User: A glutamate on one helix of the target, a Streptomyces RNA polymerase sigma-70 region 4 domain-containing protein, faces the CDR2 loop of a nanobody binder.

Target: MATQDDVKKIRKDYDEALAGAEVARAKALAQAADQMPQKDIIEATGYSRETVRRIIIEGRKLLATEG

Starting binder: QVQLQESGGGLVQAGGSLRLSCAASGRTSSLIIEGWFRQAPGKEREFVAAITRLSGRTYDADSVKGRFAISRDNAKNTVYLQMNSLKPEDTAVYYCAATKEGGRFYSGESYNYWGQGTQVTVSS

How should I read the effects of changing this binder?

Reply: Both the structures and the effects on binding are computed estimates, untested by experiment. Changed residues always belong to the binder, and the partners they touch belong to the target. Each mutant is built on and compared with the reference, the best design so far.

User: Leu54 touches target Glu22, Val23 and Glu58, Ser55 hydrogen-bonds to Glu22, and Arg104 lies against Glu16, near Lys9. Would you expect isoleucine in place of Leu54, aspartate in place of Ser55 and lysine in place of Arg104 to destabilise the complex?

Reply: No, it is likely stabilised, and this becomes the reference. Ile54 adds Ala26 and keeps a backbone hydrogen bond to target Arg54. Asp55 forms a salt bridge with Arg25 despite neighbouring Glu22, Lys104 avoids Lys9, and binder Thr52 now hydrogen-bonds to Glu22. Better charge pairing and packing may both contribute.

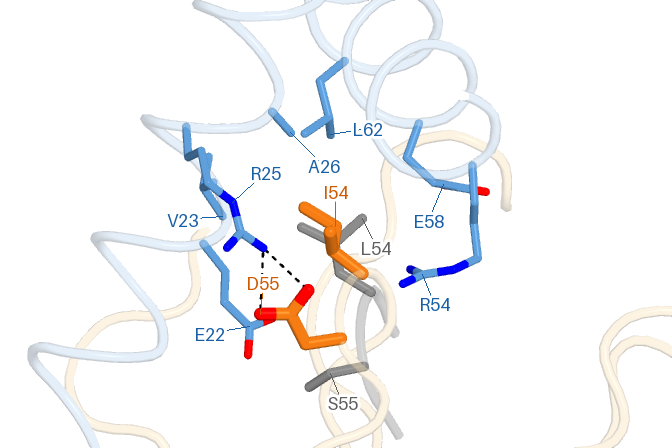
Isoleucine in place of Leu54 and aspartate in place of Ser55, old side chains gray and new orange, with target Glu22, Arg25 and Ala26 in blue. Only one of the repeated predictions is pictured each time, with dashes for its possible hydrogen bonds; the description keeps to bonds found in a majority of the models.

User: Ser29 touches Lys61, Ile54 sits among Glu22, Val23, Ala26 and Glu58, and Tyr59 meets Asp15. Do glutamine in place of Ser29, lysine in place of Ile54 and isoleucine in place of Tyr59 give better affinity than the reference has?

Reply: No, far poorer predicted affinity, with no reliable binding pose. Burying a lysine's charge where isoleucine fits is one possible cause.

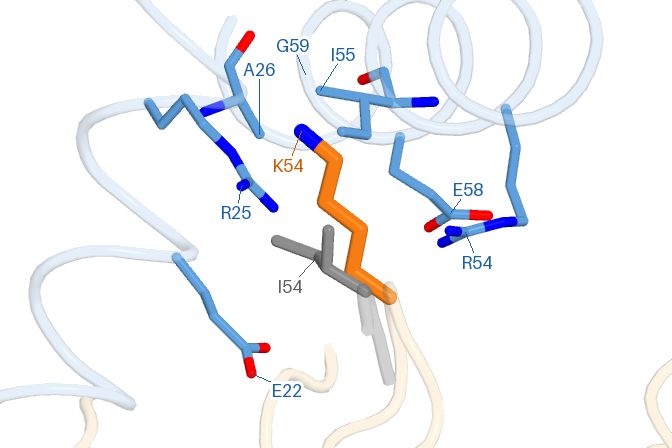
Lysine in place of Ile54, overlaid on the reference pose near target Glu22, Ala26 and Glu58.

User: What would you anticipate from glutamine in place of Ser29, leucine in place of Ser30 and arginine in place of Gly103? The serines touch Lys61 and Thr65 respectively, and the glycine grazes Glu16.

Reply: Essentially no change in predicted binding, so the reference stays. Gln29 only brushes the target, Leu30 keeps Thr65, and Arg103 finds no lasting partner. The larger side chains apparently add little.

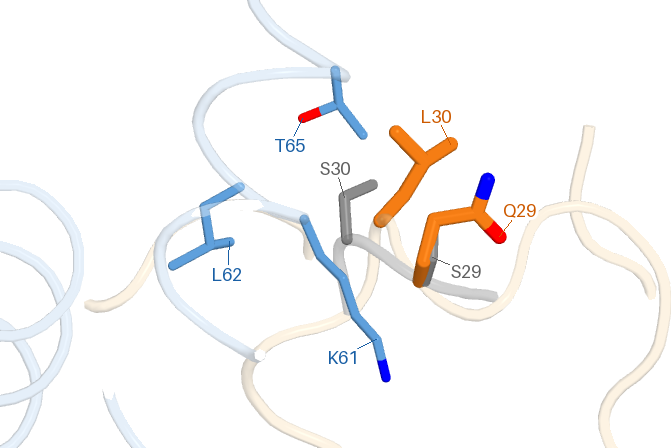
Glutamine in place of Ser29 and leucine in place of Ser30, beside target Lys61, Leu62 and Thr65.

User: Ile32 contacts Val23 and Leu62, Ile54 reaches Ala26, and Asp55 pairs with Arg25. Does a mutant with valine in place of Ile32, methionine in place of Ile54 and tyrosine in place of Asp55 hold on more tightly?

Reply: Seemingly not; its modelled grip loosens. Val32 and Met54 keep the packing partners, but Tyr55 offers Arg25 only a hydrogen bond. Losing the salt bridge, the backbone bond to target Arg54 and binder Thr52's contacts may explain it.

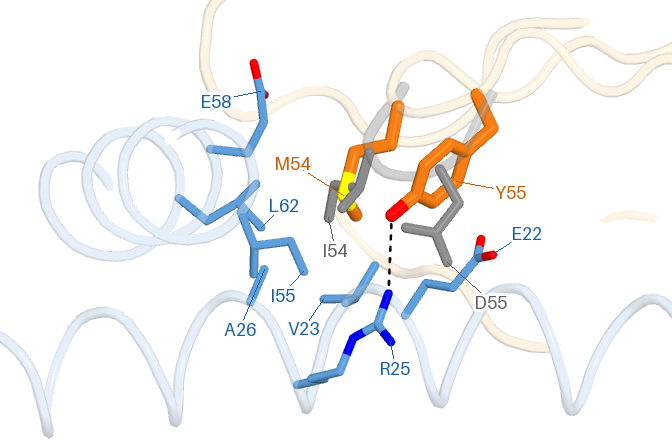
Methionine in place of Ile54 and tyrosine in place of Asp55, near target Glu22 and Arg25.

User: Lys104, Phe105 and Tyr106 all touch Glu16, and the rings also cover Lys12, Asp15 and Ala19. Any benefit from arginine in place of Lys104, leucine in place of Phe105 and aspartate in place of Tyr106?

Reply: None. They are a large predicted liability, leaving no credible pose. Removing both rings and bringing a negative charge to an acidic patch probably undermines CDR3's hold.

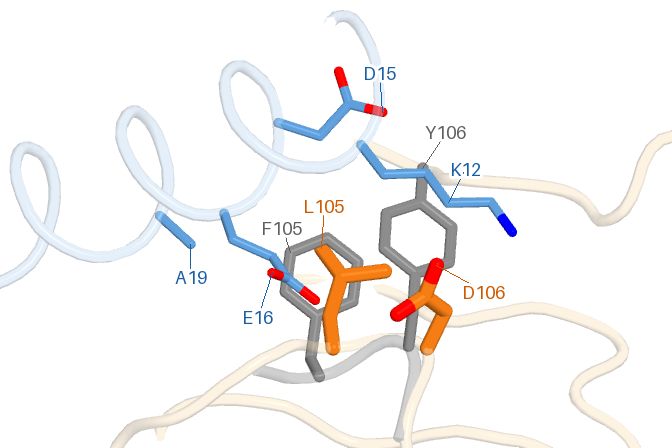
Leucine in place of Phe105 and aspartate in place of Tyr106, overlaid on the reference pose by target Asp15 and Glu16.

User: Ile54 touches Ala26, while Asp55 and Arg57 form salt bridges with Arg25 and Glu22. Would leucine in place of Ile54, serine in place of Asp55 and threonine in place of Arg57 destabilise the complex?

Reply: Yes, it is likely destabilised. Ser55 hydrogen-bonds to Glu22, but that seems too little to replace both salt bridges, the Ala26 contact and binder Thr52's bond.

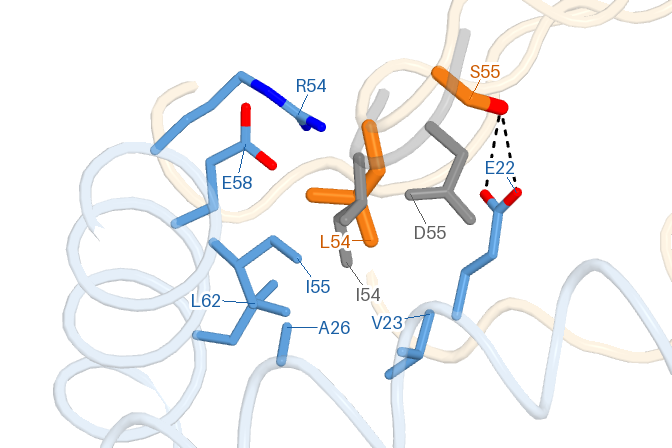
Leucine in place of Ile54 and serine in place of Asp55, near target Glu22, Val23 and Ala26.

User: Gly103 grazes Glu16, while Glu34 and Gly108 have no stable partners. Do methionine in place of Glu34 and alanine in place of both Gly103 and Gly108 give better affinity?

Reply: Yes, better predicted affinity, making this the reference. Ala103 rests on Ala19, and binder Arg53 gains Leu62 and a salt bridge with Glu58, although binder Ile32 loses Leu62 and Ile54 loses Val23. The methyl at 103 may fill a small gap, but the other changes could help by shaping the loops.

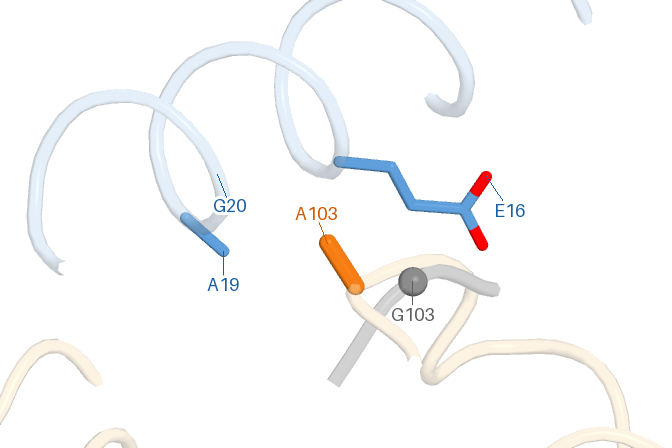
Alanine in place of Gly103, beside target Glu16, Ala19 and Gly20.

User: Thr52 hydrogen-bonds to Glu22, which Arg57 now only brushes, and Leu31 skims Leu62. What would you anticipate from isoleucine in place of both Leu31 and Thr52, with lysine in place of Arg57?

Reply: A steep predicted decline. Ile52 touches Ala19 instead, Ile31 and Lys57 are marginal, and binder Ile54 loses Glu22 and its backbone bond. Threonine's hydroxyl may help position CDR2.

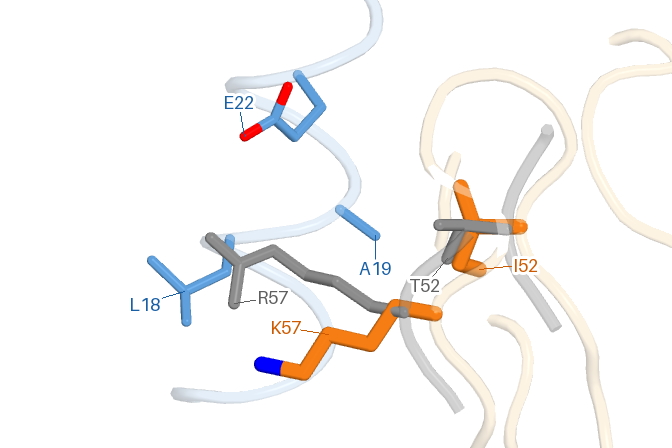
Isoleucine in place of Thr52 and lysine in place of Arg57, near target Leu18, Ala19 and Glu22.

User: Asp55 pairs with Arg25, Ala103 meets Ala19, and Lys104 meets Glu16. Is the hold tighter with glutamate in place of Asp55, valine in place of Ala103 and aspartate in place of Lys104?

Reply: Seemingly not; the predicted grip loosens. Glu55 bridges to target Arg25 and Arg54, and Val103 adds Gly20. However, Asp104 puts negative charge beside Glu16, and binder Ile54 loses Ala26 and Glu58, which may outweigh those gains.

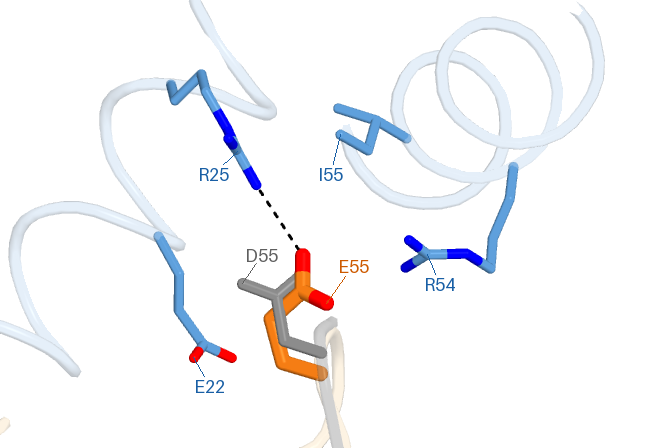
Glutamate in place of Asp55, with target Glu22, Arg25 and Arg54.

User: Arg53 engages Glu58 and Leu62, Ile54 reaches Ala26, and Asp55 pairs with Arg25. Any benefit from tryptophan in place of Arg53, leucine in place of Ile54 and serine in place of Asp55?

Reply: None; the computed penalty is large. Trp53 has no settled contact, Leu54 trades Ala26 for Val23, and Ser55 bonds only to Glu22. The missing salt bridges are a plausible cause.

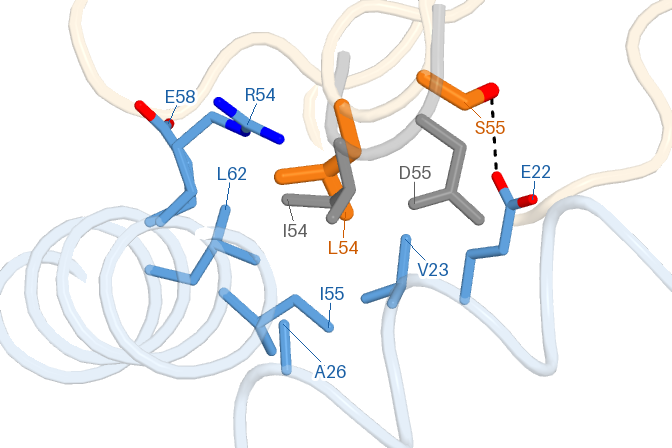
Leucine in place of Ile54 and serine in place of Asp55, beside target Glu22, Val23 and Glu58.

User: Ser29 skims Lys61, Leu62 and Thr65, while Phe105 and Tyr106 cover Asp15 and Glu16. Would isoleucine in place of Ser29, asparagine in place of Phe105 and glutamate in place of Tyr106 destabilise the complex?

Reply: Yes, severe destabilisation is predicted, and no dependable pose emerges. Again, lost aromatic packing and repulsion between acids are reasonable suspects.

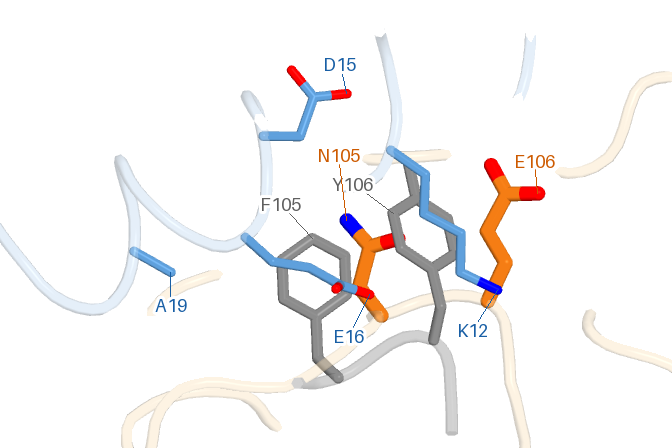
Asparagine in place of Phe105 and glutamate in place of Tyr106, near target Lys12, Asp15 and Glu16.

User: Asp55 pairs with Arg25, Lys104 touches Glu16, and Ala108 has no regular partner. Do serine in place of Asp55, arginine in place of Lys104 and glycine in place of Ala108 improve affinity?

Reply: No, predicted affinity is much poorer. Arg104 gains a salt bridge with Glu16, but Ser55 lacks the one with Arg25, and binder Thr52 loses its hydrogen bond. Both are absent in every Ser55 design, suggesting that aspartate helps organise this loop.

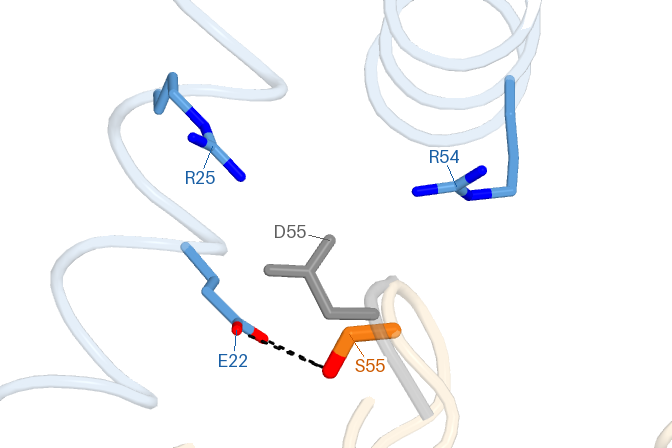
Serine in place of Asp55, with target Glu22, Arg25 and Arg54.

User: Thr52 bonds to Glu22, Ile54 lies against Glu22, Ala26 and Glu58, and Ala103 meets Ala19. What would you expect from asparagine in place of Thr52, glutamate in place of Ile54 and tyrosine in place of Ala103?

Reply: A sharp predicted decline, without a trustworthy pose. The target's glutamates may repel Glu54, and tyrosine may be too bulky beside Ala19.

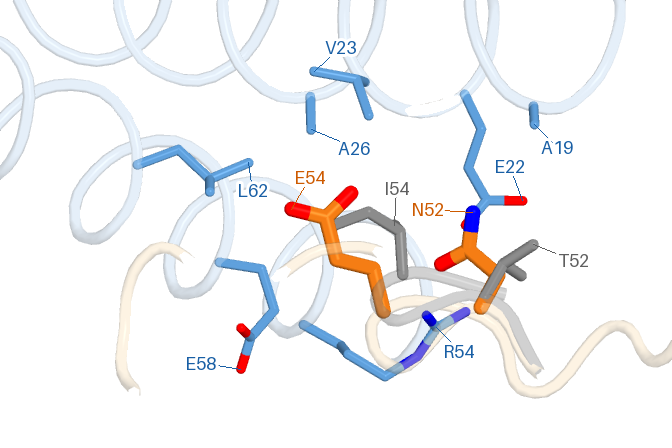
Asparagine in place of Thr52 and glutamate in place of Ile54, overlaid on the reference pose near target Glu22 and Glu58.

User: Asp55 pairs with Arg25, and both Tyr59 and Tyr106 contact Asp15. Is the grip tighter with histidine in place of Asp55, asparagine in place of Tyr59 and glutamate in place of Tyr106?

Reply: Seemingly not; the modelled grip loosens greatly, and the binder's placement is uncertain. Keeping binder Phe105 apparently cannot offset losing both tyrosines and the aspartate.

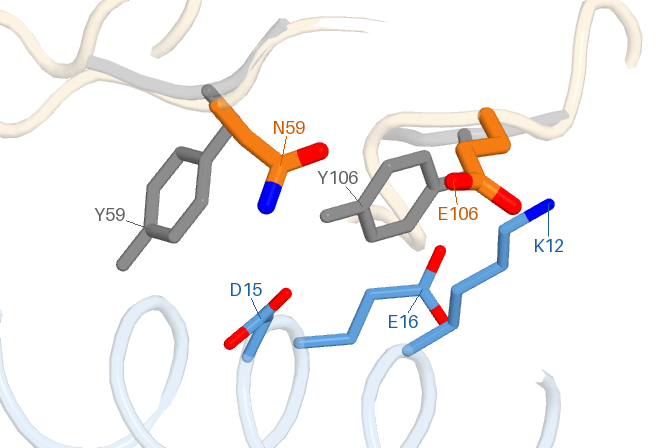
Asparagine in place of Tyr59 and glutamate in place of Tyr106, by target Lys12, Asp15 and Glu16.

User: Ser29 grazes the helix around Leu62, Arg53 pairs with Glu58, and Ile54 reaches Ala26. Any benefit from leucine in place of Ser29, lysine in place of Arg53 and arginine in place of Ile54?

Reply: None. They are a major predicted liability, with no convincing pose. Every mutant with a charge at binder position 54 fares badly, suggesting a hydrophobic preference, though none tests that change alone.

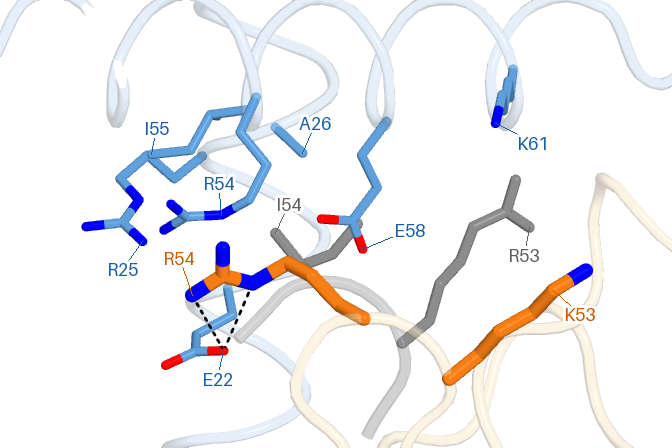
Lysine in place of Arg53 and arginine in place of Ile54, near target Glu22, Ala26 and Glu58.

User: Ser29 skims Lys61, Leu62 and Thr65, Ile32 touches Val23, and Thr99 has no stable partner. Would alanine in place of Ser29, valine in place of Ile32 and isoleucine in place of Thr99 destabilise the complex?

Reply: No, it is likely stabilised, and this becomes the reference. Val32 touches both Val23 and Leu62, Ala29 stays peripheral, and Ile99 makes no lasting contact. Val32 also appears in a losing mutant, so the contacts leave the cause unclear.

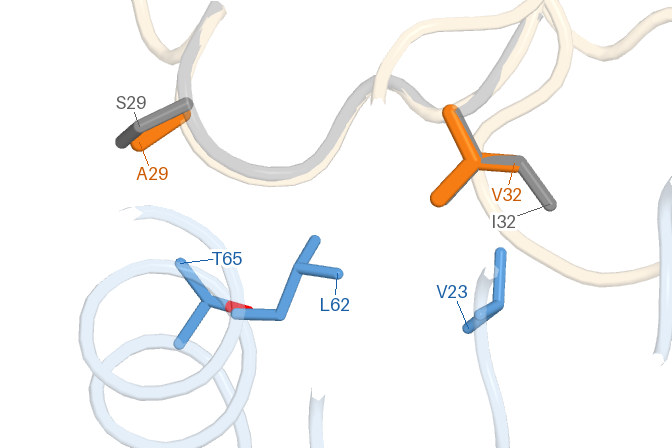
Valine in place of Ile32 and alanine in place of Ser29, beside target Val23, Leu62 and Thr65.

User: Which design is best overall?

Reply: That mutant, which is predicted to bind far better than the start. It carries forward Ala29, Val32, Met34, Ile54, Asp55, Ile99, Ala103, Lys104 and Ala108.

Final binder: QVQLQESGGGLVQAGGSLRLSCAASGRTASLVIMGWFRQAPGKEREFVAAITRIDGRTYDADSVKGRFAISRDNAKNTVYLQMNSLKPEDTAVYYCAAIKEGAKFYSAESYNYWGQGTQVTVSS

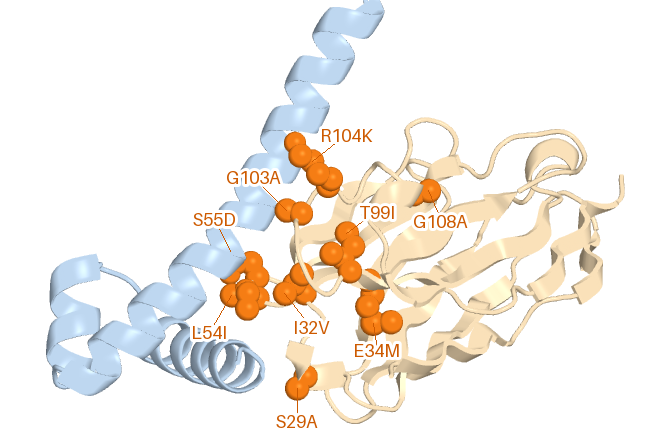
The final complex, target pale blue and binder pale orange, with side chains that differ from the start as orange spheres.

User: What does this target want from a binder?

Reply: The predictions favour a CDR2 that surrounds target Glu22, with a hydroxyl at 52, arginine at 57 and hydrophobic isoleucine at 54, flanked by Arg53 pairing with Glu58 and Asp55 with Arg25. In CDR3, they favour aromatic Phe105 and Tyr106 over Asp15 and Glu16, supported by binder Tyr59, with small Ala103 against Ala19 and Lys104 beside Glu16. A branched hydrophobic residue at 32 covers Val23 and Leu62.

Because the changes come in groups, individual preferences are inferences. Still, the predictions argue against charge at binder position 54, acids at 104 or 106, and giving up the CDR3 rings, the Thr52 hydroxyl or the CDR2 salt bridges.